The target was a bacterial protein from Pseudonocardiales, annotated as containing the C-terminal domain of the replication initiator DnaA: MSNSSSPYAPRRRLRSSLRQIQELVADYYALGPGELLGRSRTRELSAARHLAIYLAHEITGASLRALGEAFQRDHTTVLYALRRVSADLGRDPCAVAALETLRRQLETAQQPSEENQLVQLHPMEGGS

The starting binder was a nanobody, numbered here sequentially along its chain: QVQLVESGGGLVQAGGSLRLSCTASGRTSSILQMAWFRQAPGKERDRVSAIAIFADSSWYHDSVKGRFTISRDNAKNTVYLQMNSLKPEDTAVYYCAAKVRIVRSNSDDYDYWGQGTQVTVSS

The predicted pose of the binder on its target:
């Protein structure tokens, strides 16, 4: 079975989509700047990276090579992440819930509205 | 629609400790992340720590890592900031913030903010 019928967006749009997914997942896990693509391997960071790679593959259909470039990992690490998350989804309801929440948030983040600029309703200054 | 109320601020000597609390009410099930920010007079507001509600994952600014601990009590819809080994440079108004949408900017993208609580660390 060939995937020839699904030309994903031009390379600029693919890189933009992969970056958006990385930023979504980093924000979902409350990561600091650059931590998702960094070298630290805490349990939480590894889980976040694996899930981000999985979501990126699912949403964009990007090749192992393209995912490796976007995530600064070799393709064997990318493949491990895909297999690991796939296994977790088959037995861990928390992994399923996280993925579903991320899918919803990705859809919401891509659909701006006239009211998404509500920051003026919540003053940034605290009491003095 | 979410309301945040901070408490626990005050005056403390350097080396001391304080615990800040932030209690959320309203549509709290929509909250994805809670964070503590601080702003000293004449300085920009900075994110100090954050906790992801679903992932139970925490982040700390380098200037507080090892001294501050963020935690939460889901039953009380409350997030805490335990501040140990306080220094005069930790003096600021501390704000609790909550996200119900995931966006790109750290400081401008939090949807709800508390009124702030003053922390003063004397030398």
């Amino acid at each position: 079975m060939s995937n020839s019928s699904s030309p994903y967006a031009p390379r600029r749009r693919l890189r933009s989509s992969l970056r958006q997914i990385q930023e979504l997942v980093a924000d979902y896990y409350a990561l600091g700047p650059g931590e998702l693509l960094g070298r630290s391997r805490t349990r939480e960071l590894s889980a976040a990276r694996h899930l981000a790679i999985y979501l990126a593959h699912e949403i964009t259909g990007a090749s192992l090579r393209a995912l490796g470039e976007a995530f600064q990992r070799d393709h064997t690490t990318v493949l491990y992440a895909l297999r690991r998350v796939s296994a977790d989804l088959g037995r861990d309801p928390c992994a399923v819930a996280a993925l579903e929440t991320l899918r919803r948030q990705l859809e919401t983040a891509q659909q701006p509205s006239e009211e998404n600029q509500l920051v003026q309703l919540h003053p940034m200054e605290g009491g003095s | 629609q979410v309301q945040l109320v901070e408490s626990g601020g005050g005056l403390v000597q350097a080396g001391g400790s304080l615990r800040l609390s932030c209690t959320a009410s309203g549509r709290t099930s929509s909250i994805l992340q809670m964070a503590w920010f601080r702003q000293a007079p004449g300085k920009e507001r900075d994110r100090v720590s954050a906790i992801a509600i679903f992932a139970d994952s925490s982040w700390y600014h380098d200037s507080v890592k090892g001294r501050f601990t963020i935690s939460r009590d889901n039953a009380k819809n409350t997030v805490y900031l335990q501040m140990n080994s306080l220094k005069p440079e930790d003096t600021a108004v501390y704000y609790c913030a909550a996200k119900v949408r995931i966006v790109r900017s750290n400081s401008d993208d939090y949807d709800y903010w508390g009124q702030g609580t003053q922390v003063t660390v004397s030398s």

The site took in the target's helical residues Leu24, Asp27, Tyr28 and Tyr29, the loop from Ala30 to Pro33, and further helical positions including Glu44, Thr101 and Gln105. All three of the nanobody's binding loops, CDR1, CDR2 and CDR3, reached it. Every structure and every verdict on binding here was computed, and none was measured. Each mutant was built from and compared with the best design up to that point, called the reference.

Arg101Asn, in CDR3, made the nanobody more likely to bind, by the model, and became the reference. Both the long, charged arginine and the short, neutral asparagine only grazed the target's Gln105. The pose shifted, however: the binder's Arg47 gained a hydrogen bond to the backbone of target Leu31, and its Val103 settled against Gln105. The benefit may have come from this repositioning.

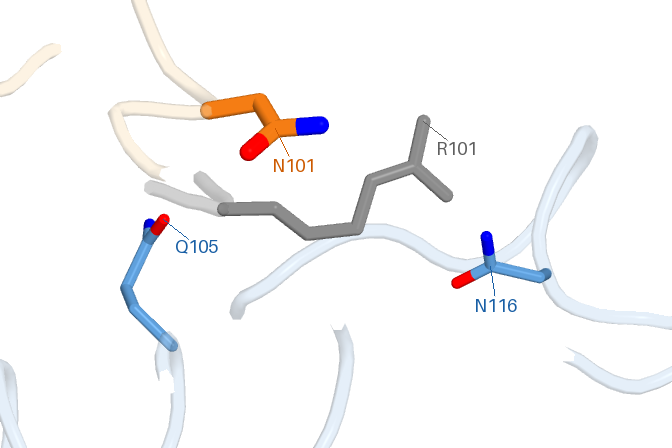
Arg101Asn near target Gln105 and Asn116, with the old side chain gray, the new one orange and target residues blue. In every panel, a dashed line is a polar contact in that particular model; the text counts only contacts that most of the models share.

Arg104Gly, further along CDR3, left binding far less likely in the prediction, and the model could not place the mutant with confidence. The arginine had made no steady contact with the target, so no lost interaction explains this. Glycine's flexibility may have unsettled the loop.

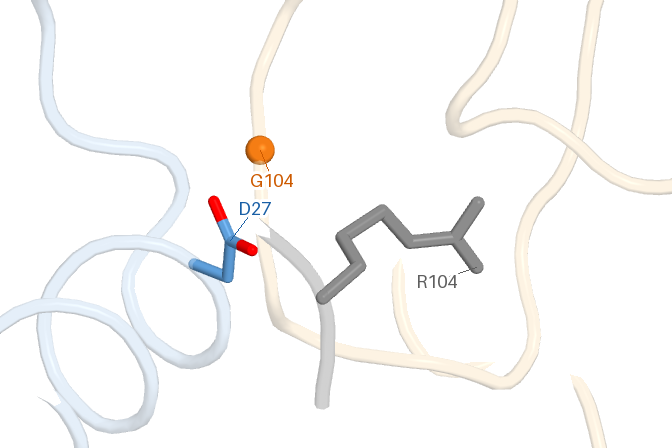
Arg104Gly beside target Asp27, with the mutant laid onto the reference pose.

With Arg27Lys + Trp59Arg, the modelled chance of binding fell, and no reliable pose emerged. The binder's Arg27, in CDR1, had no lasting target contact, whereas Trp59 in CDR2 had lain against the target's Leu31 and Gly32. Replacing that broad ring with a flexible, charged chain is the likelier cause, though neither substitution was tested alone.

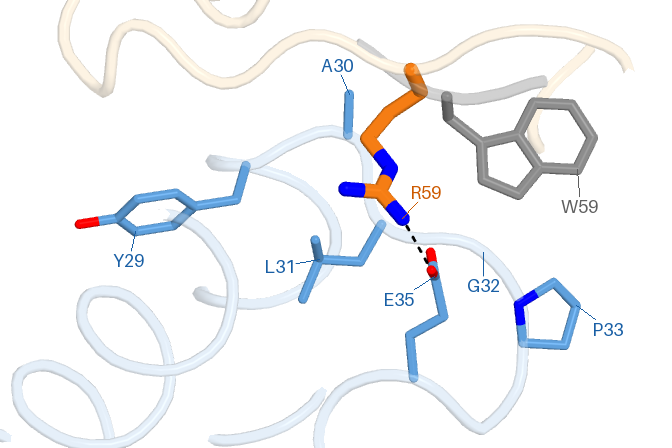
Trp59Arg beside the target's Tyr29 to Pro33 stretch and Glu35.

Leu32Thr, in CDR1, was about as likely to bind as the reference, by the model, and was not kept. Leucine had rested against target Gln105, which the smaller threonine hardly reached. In the shifted pose, the binder's Gln33 gained a hydrogen bond to target Asp27, while its Ile102 lost contact with Asp27 and its Val103 with Gln105. These changes may have roughly cancelled.

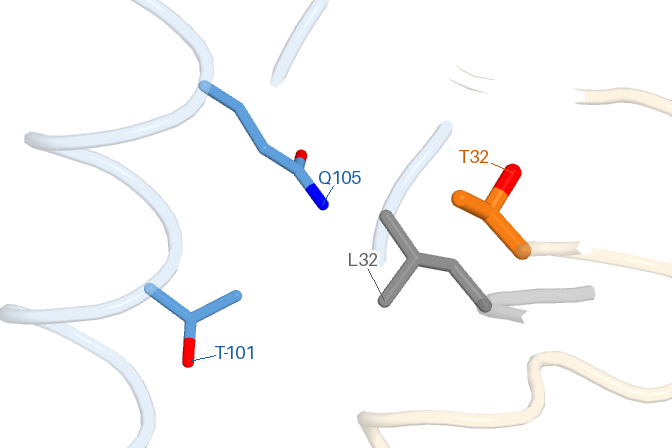
Leu32Thr with target Thr101 and Gln105.

Next door, Gln33His was predicted to be far less likely to bind. Glutamine had hydrogen-bonded to the backbone of target Asp27 and leaned against Ala30, but the histidine mutant had no dependable placement. Histidine can form hydrogen bonds too, yet its stiff ring may not fit where a slender amide does.

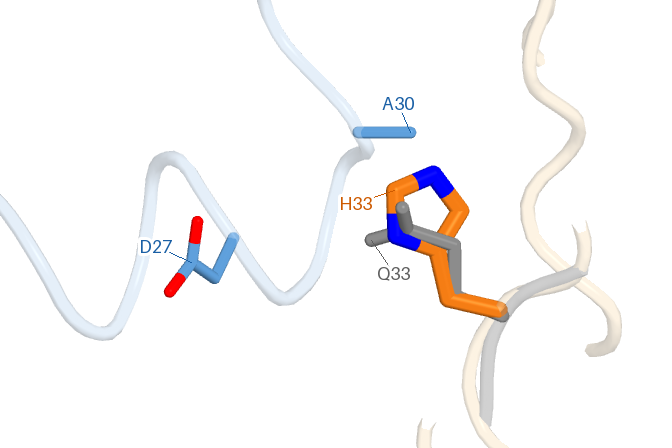
Gln33His near target Asp27 and Ala30, overlaid on the reference pose.

Ile102Leu, in CDR3, made binding far more likely, by the model, and gave a new reference. Leucine kept isoleucine's contacts with the target's Leu24, Asp27, Tyr28 and Gln105, and added a backbone hydrogen bond to Gln105. As the pose adjusted, the binder's Gln33 gained a hydrogen bond to the Asp27 side chain, and its Arg47 lost the one to Leu31. The two isomers are equally large, but leucine branches farther from the backbone, which plausibly let the main chain sit better against the target.

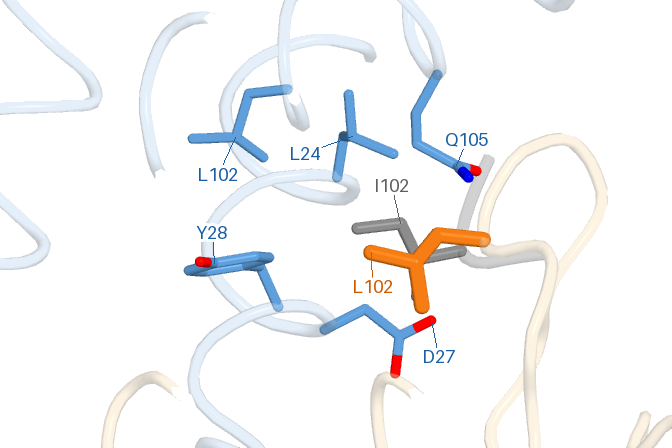
The binder's Ile102Leu among target Leu24, Asp27, Tyr28, Leu102 and Gln105.

Val103Thr left the predicted likelihood of binding essentially unchanged and was set aside. Valine had touched the target's Gln105 and Ala109, and threonine, similar in shape but polar, retained only Ala109. A fully hydrophobic side chain seemed unnecessary at this CDR3 position.

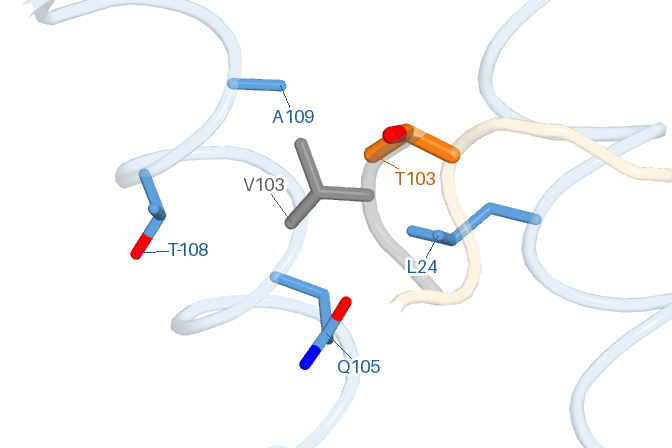
Val103Thr with target Leu24, Gln105, Thr108 and Ala109.

The model rated Ser57Arg + Lys99Gln far less likely to bind and found no trustworthy pose for it. In CDR2, Ser57 had hydrogen-bonded to the backbone of target Tyr29 and sat against Glu44. In CDR3, Lys99 had formed a salt bridge with target Asp27. Arginine may have been too bulky for the serine's place, and neutral glutamine cannot form a salt bridge, so either could have been responsible.

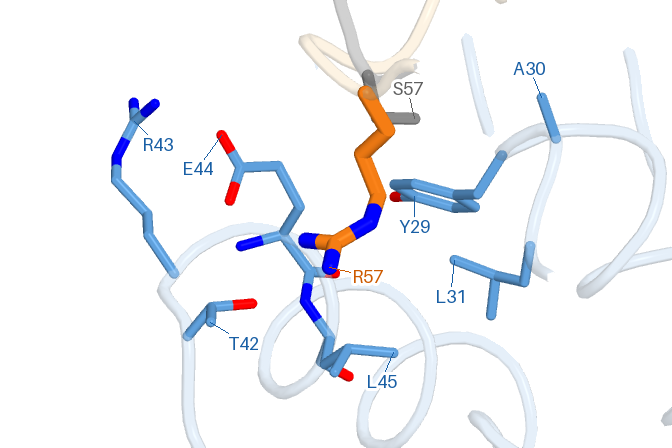
Ser57Arg, laid onto the reference pose, between target Tyr29 to Leu31 and Thr42 to Leu45.

Ala55Pro, in CDR2, sharply lowered the computed likelihood of binding. Alanine had touched both Tyr28 and Tyr29 of the target, while proline met only Tyr29. The binder moved, bringing its Leu32 against Tyr28 and forming hydrogen bonds from its Gln33 and Arg47 to the backbones of target Tyr28 and Ala30, respectively. In exchange, Gln33 lost its bond to the Asp27 side chain, and the binder's Ser57 let go of both Tyr29 and Glu44. Proline's constrained backbone may have pulled the loop out of register.

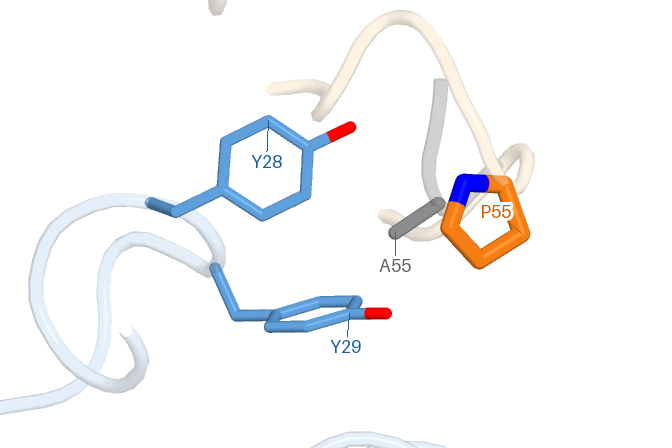
Ala55Pro beside target Tyr28 and Tyr29, with the old binder laid onto the new pose.

Leu102Phe was less likely to bind, by the model. Phenylalanine touched the same target residues as leucine and kept the backbone bond to Gln105, but the pose shifted. The binder's Phe54 reached target Tyr28 and Thr101, and its Arg47 bonded to the Leu31 backbone again. Meanwhile, its Leu32 lost Thr101, Gln33 lost the Asp27 side chain, and Ser57 lost Glu44. The larger ring seems to have been accommodated at the expense of the other loops.

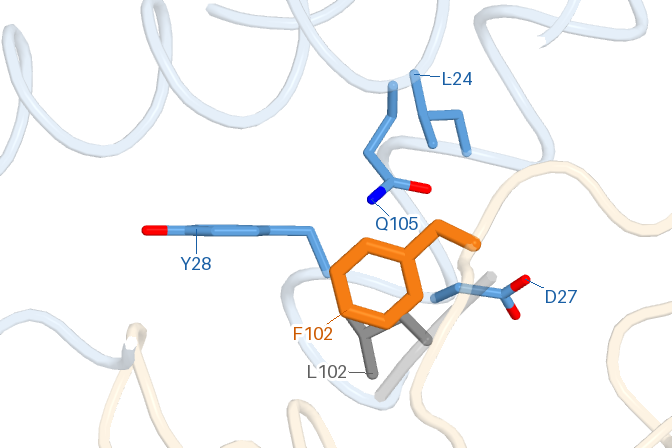
Leu102Phe against target Leu24, Asp27, Tyr28 and Gln105.

Asp56Tyr, in CDR2, made no real difference to how likely binding appeared in the model, and the reference stood. Aspartate had only brushed target Glu44, and tyrosine found no steady partner in the shifted pose. Removing a negative charge near that glutamate was apparently not enough to help.

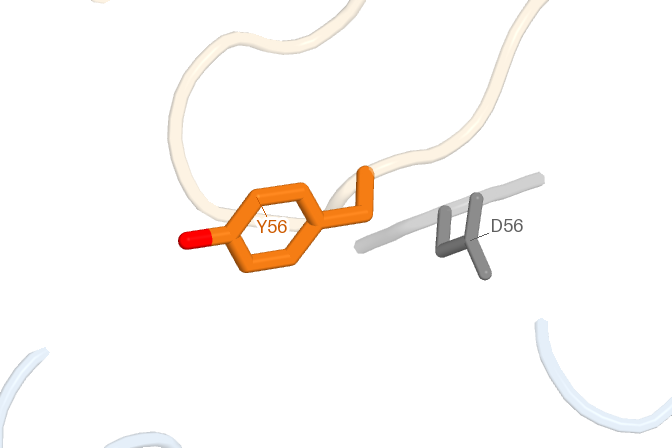
Asp56Tyr, with no target residue close enough to be drawn.

Leu102Glu came out far less likely to bind, and the model could not settle on a pose. The leucine had nestled against the target's Leu24 and Tyr28, right beside Asp27. A glutamate there would probably bury a charge against nonpolar surface while being repelled by the aspartate.

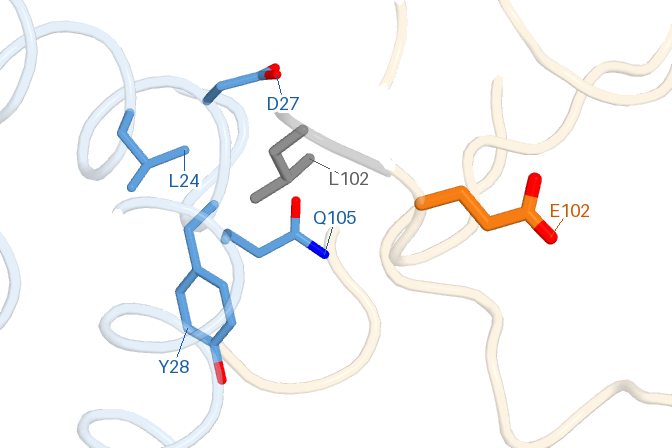
Leu102Glu on the reference pose, with target Leu24, Asp27, Tyr28 and Gln105.

Asp56Pro raised the modelled likelihood of binding and was carried forward. Like aspartate, proline only skimmed target Glu44. Elsewhere, the binder's Val103 gained contact with target Leu106, and its Ala55 lost Tyr28. These contacts explain little. Since tyrosine had also removed the charge, without benefit, proline may instead have helped by stiffening CDR2 in a suitable shape.

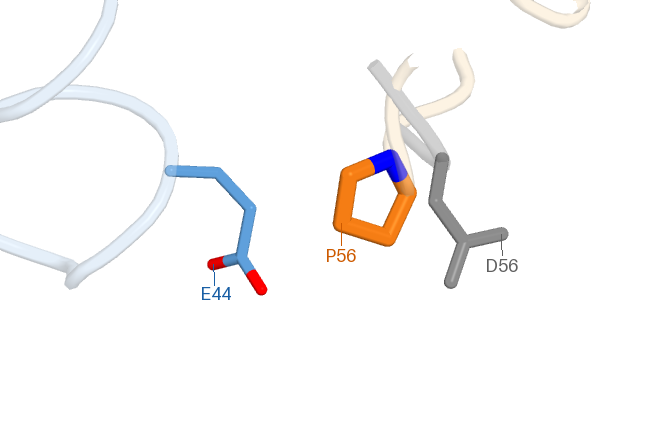
Asp56Pro near target Glu44.

Ser58Gln, also in CDR2, was neither more nor less likely to bind, by the model, and was not retained. Serine had lightly touched target Ala30, and the longer glutamine reached Tyr29 as well, just as faintly. Such glancing contacts appeared to count for little.

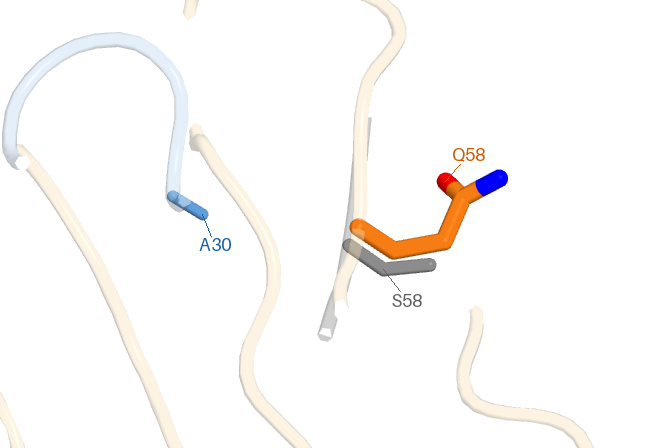
Ser58Gln beside target Ala30.

Gln33Asn + Val103Gly was more likely to bind, by the model, and replaced the reference. The shorter asparagine kept the hydrogen bond to the backbone of target Asp27, but gave up the bond to its side chain and the contact with Ala30. Glycine shed valine's contacts with target Gln105, Leu106 and Ala109 and formed a backbone hydrogen bond to Asp27, as Val103 had in the starting design. The binder's Ser57 also came to rest against Tyr29. Smaller residues may have allowed a closer approach, but neither substitution can be credited alone.

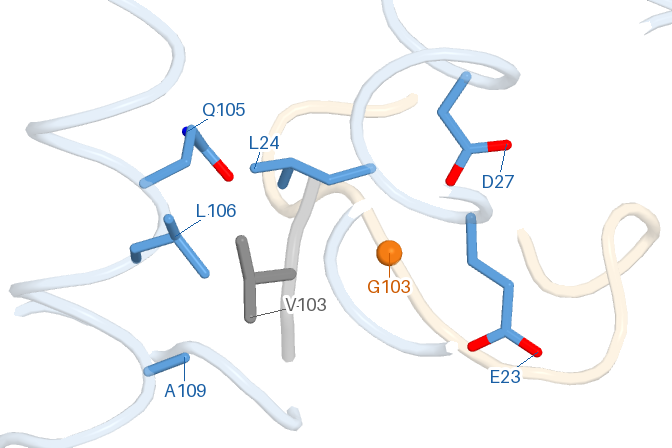
Val103Gly with target Glu23, Leu24, Asp27, Gln105, Leu106 and Ala109.

The best design therefore carried Gln33Asn + Asp56Pro + Arg101Asn + Ile102Leu + Val103Gly. It had a confidently predicted interface and was far more likely to bind than the starting nanobody, by the model.

Its sequence was: QVQLVESGGGLVQAGGSLRLSCTASGRTSSILNMAWFRQAPGKERDRVSAIAIFAPSSWYHDSVKGRFTISRDNAKNTVYLQMNSLKPEDTAVYYCAAKVNLGRSNSDDYDYWGQGTQVTVSS

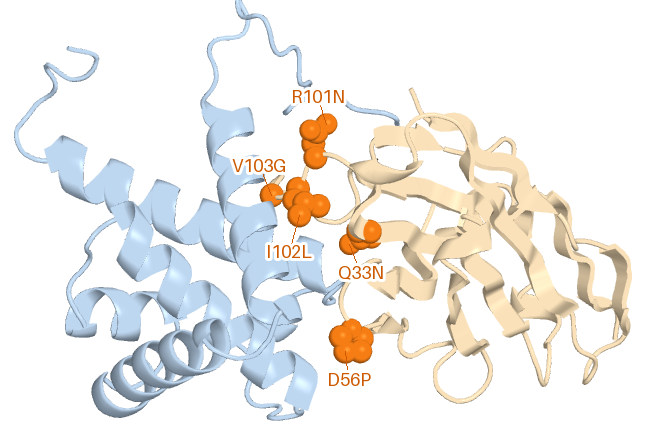
The final complex, with the target pale blue, the binder pale orange and the side chains that differ from the start as orange spheres.

For this target, the predictions favored a mid-sized aliphatic side chain at binder position 102, against the target's Leu24, Asp27, Tyr28 and Gln105. Leucine did best there, ahead of isoleucine and phenylalanine, and glutamate did very poorly. Target Asp27 was the polar hub, taking a salt bridge from the binder's Lys99 and hydrogen bonds from an amide at position 33 and the backbone at 103. Target Gln105 bonded to the binder's backbone at 100 and 102. In CDR2, the favored design set small residues at 52, 55 and 57 against target Tyr29, held a proline at 56, and laid Trp59 across the target's Leu31 to Pro33.

The predictions argued against histidine at binder position 33, proline at 55 and glycine at 104. They also suggested keeping Ser57, Trp59 and Lys99, although those were only changed in double mutants.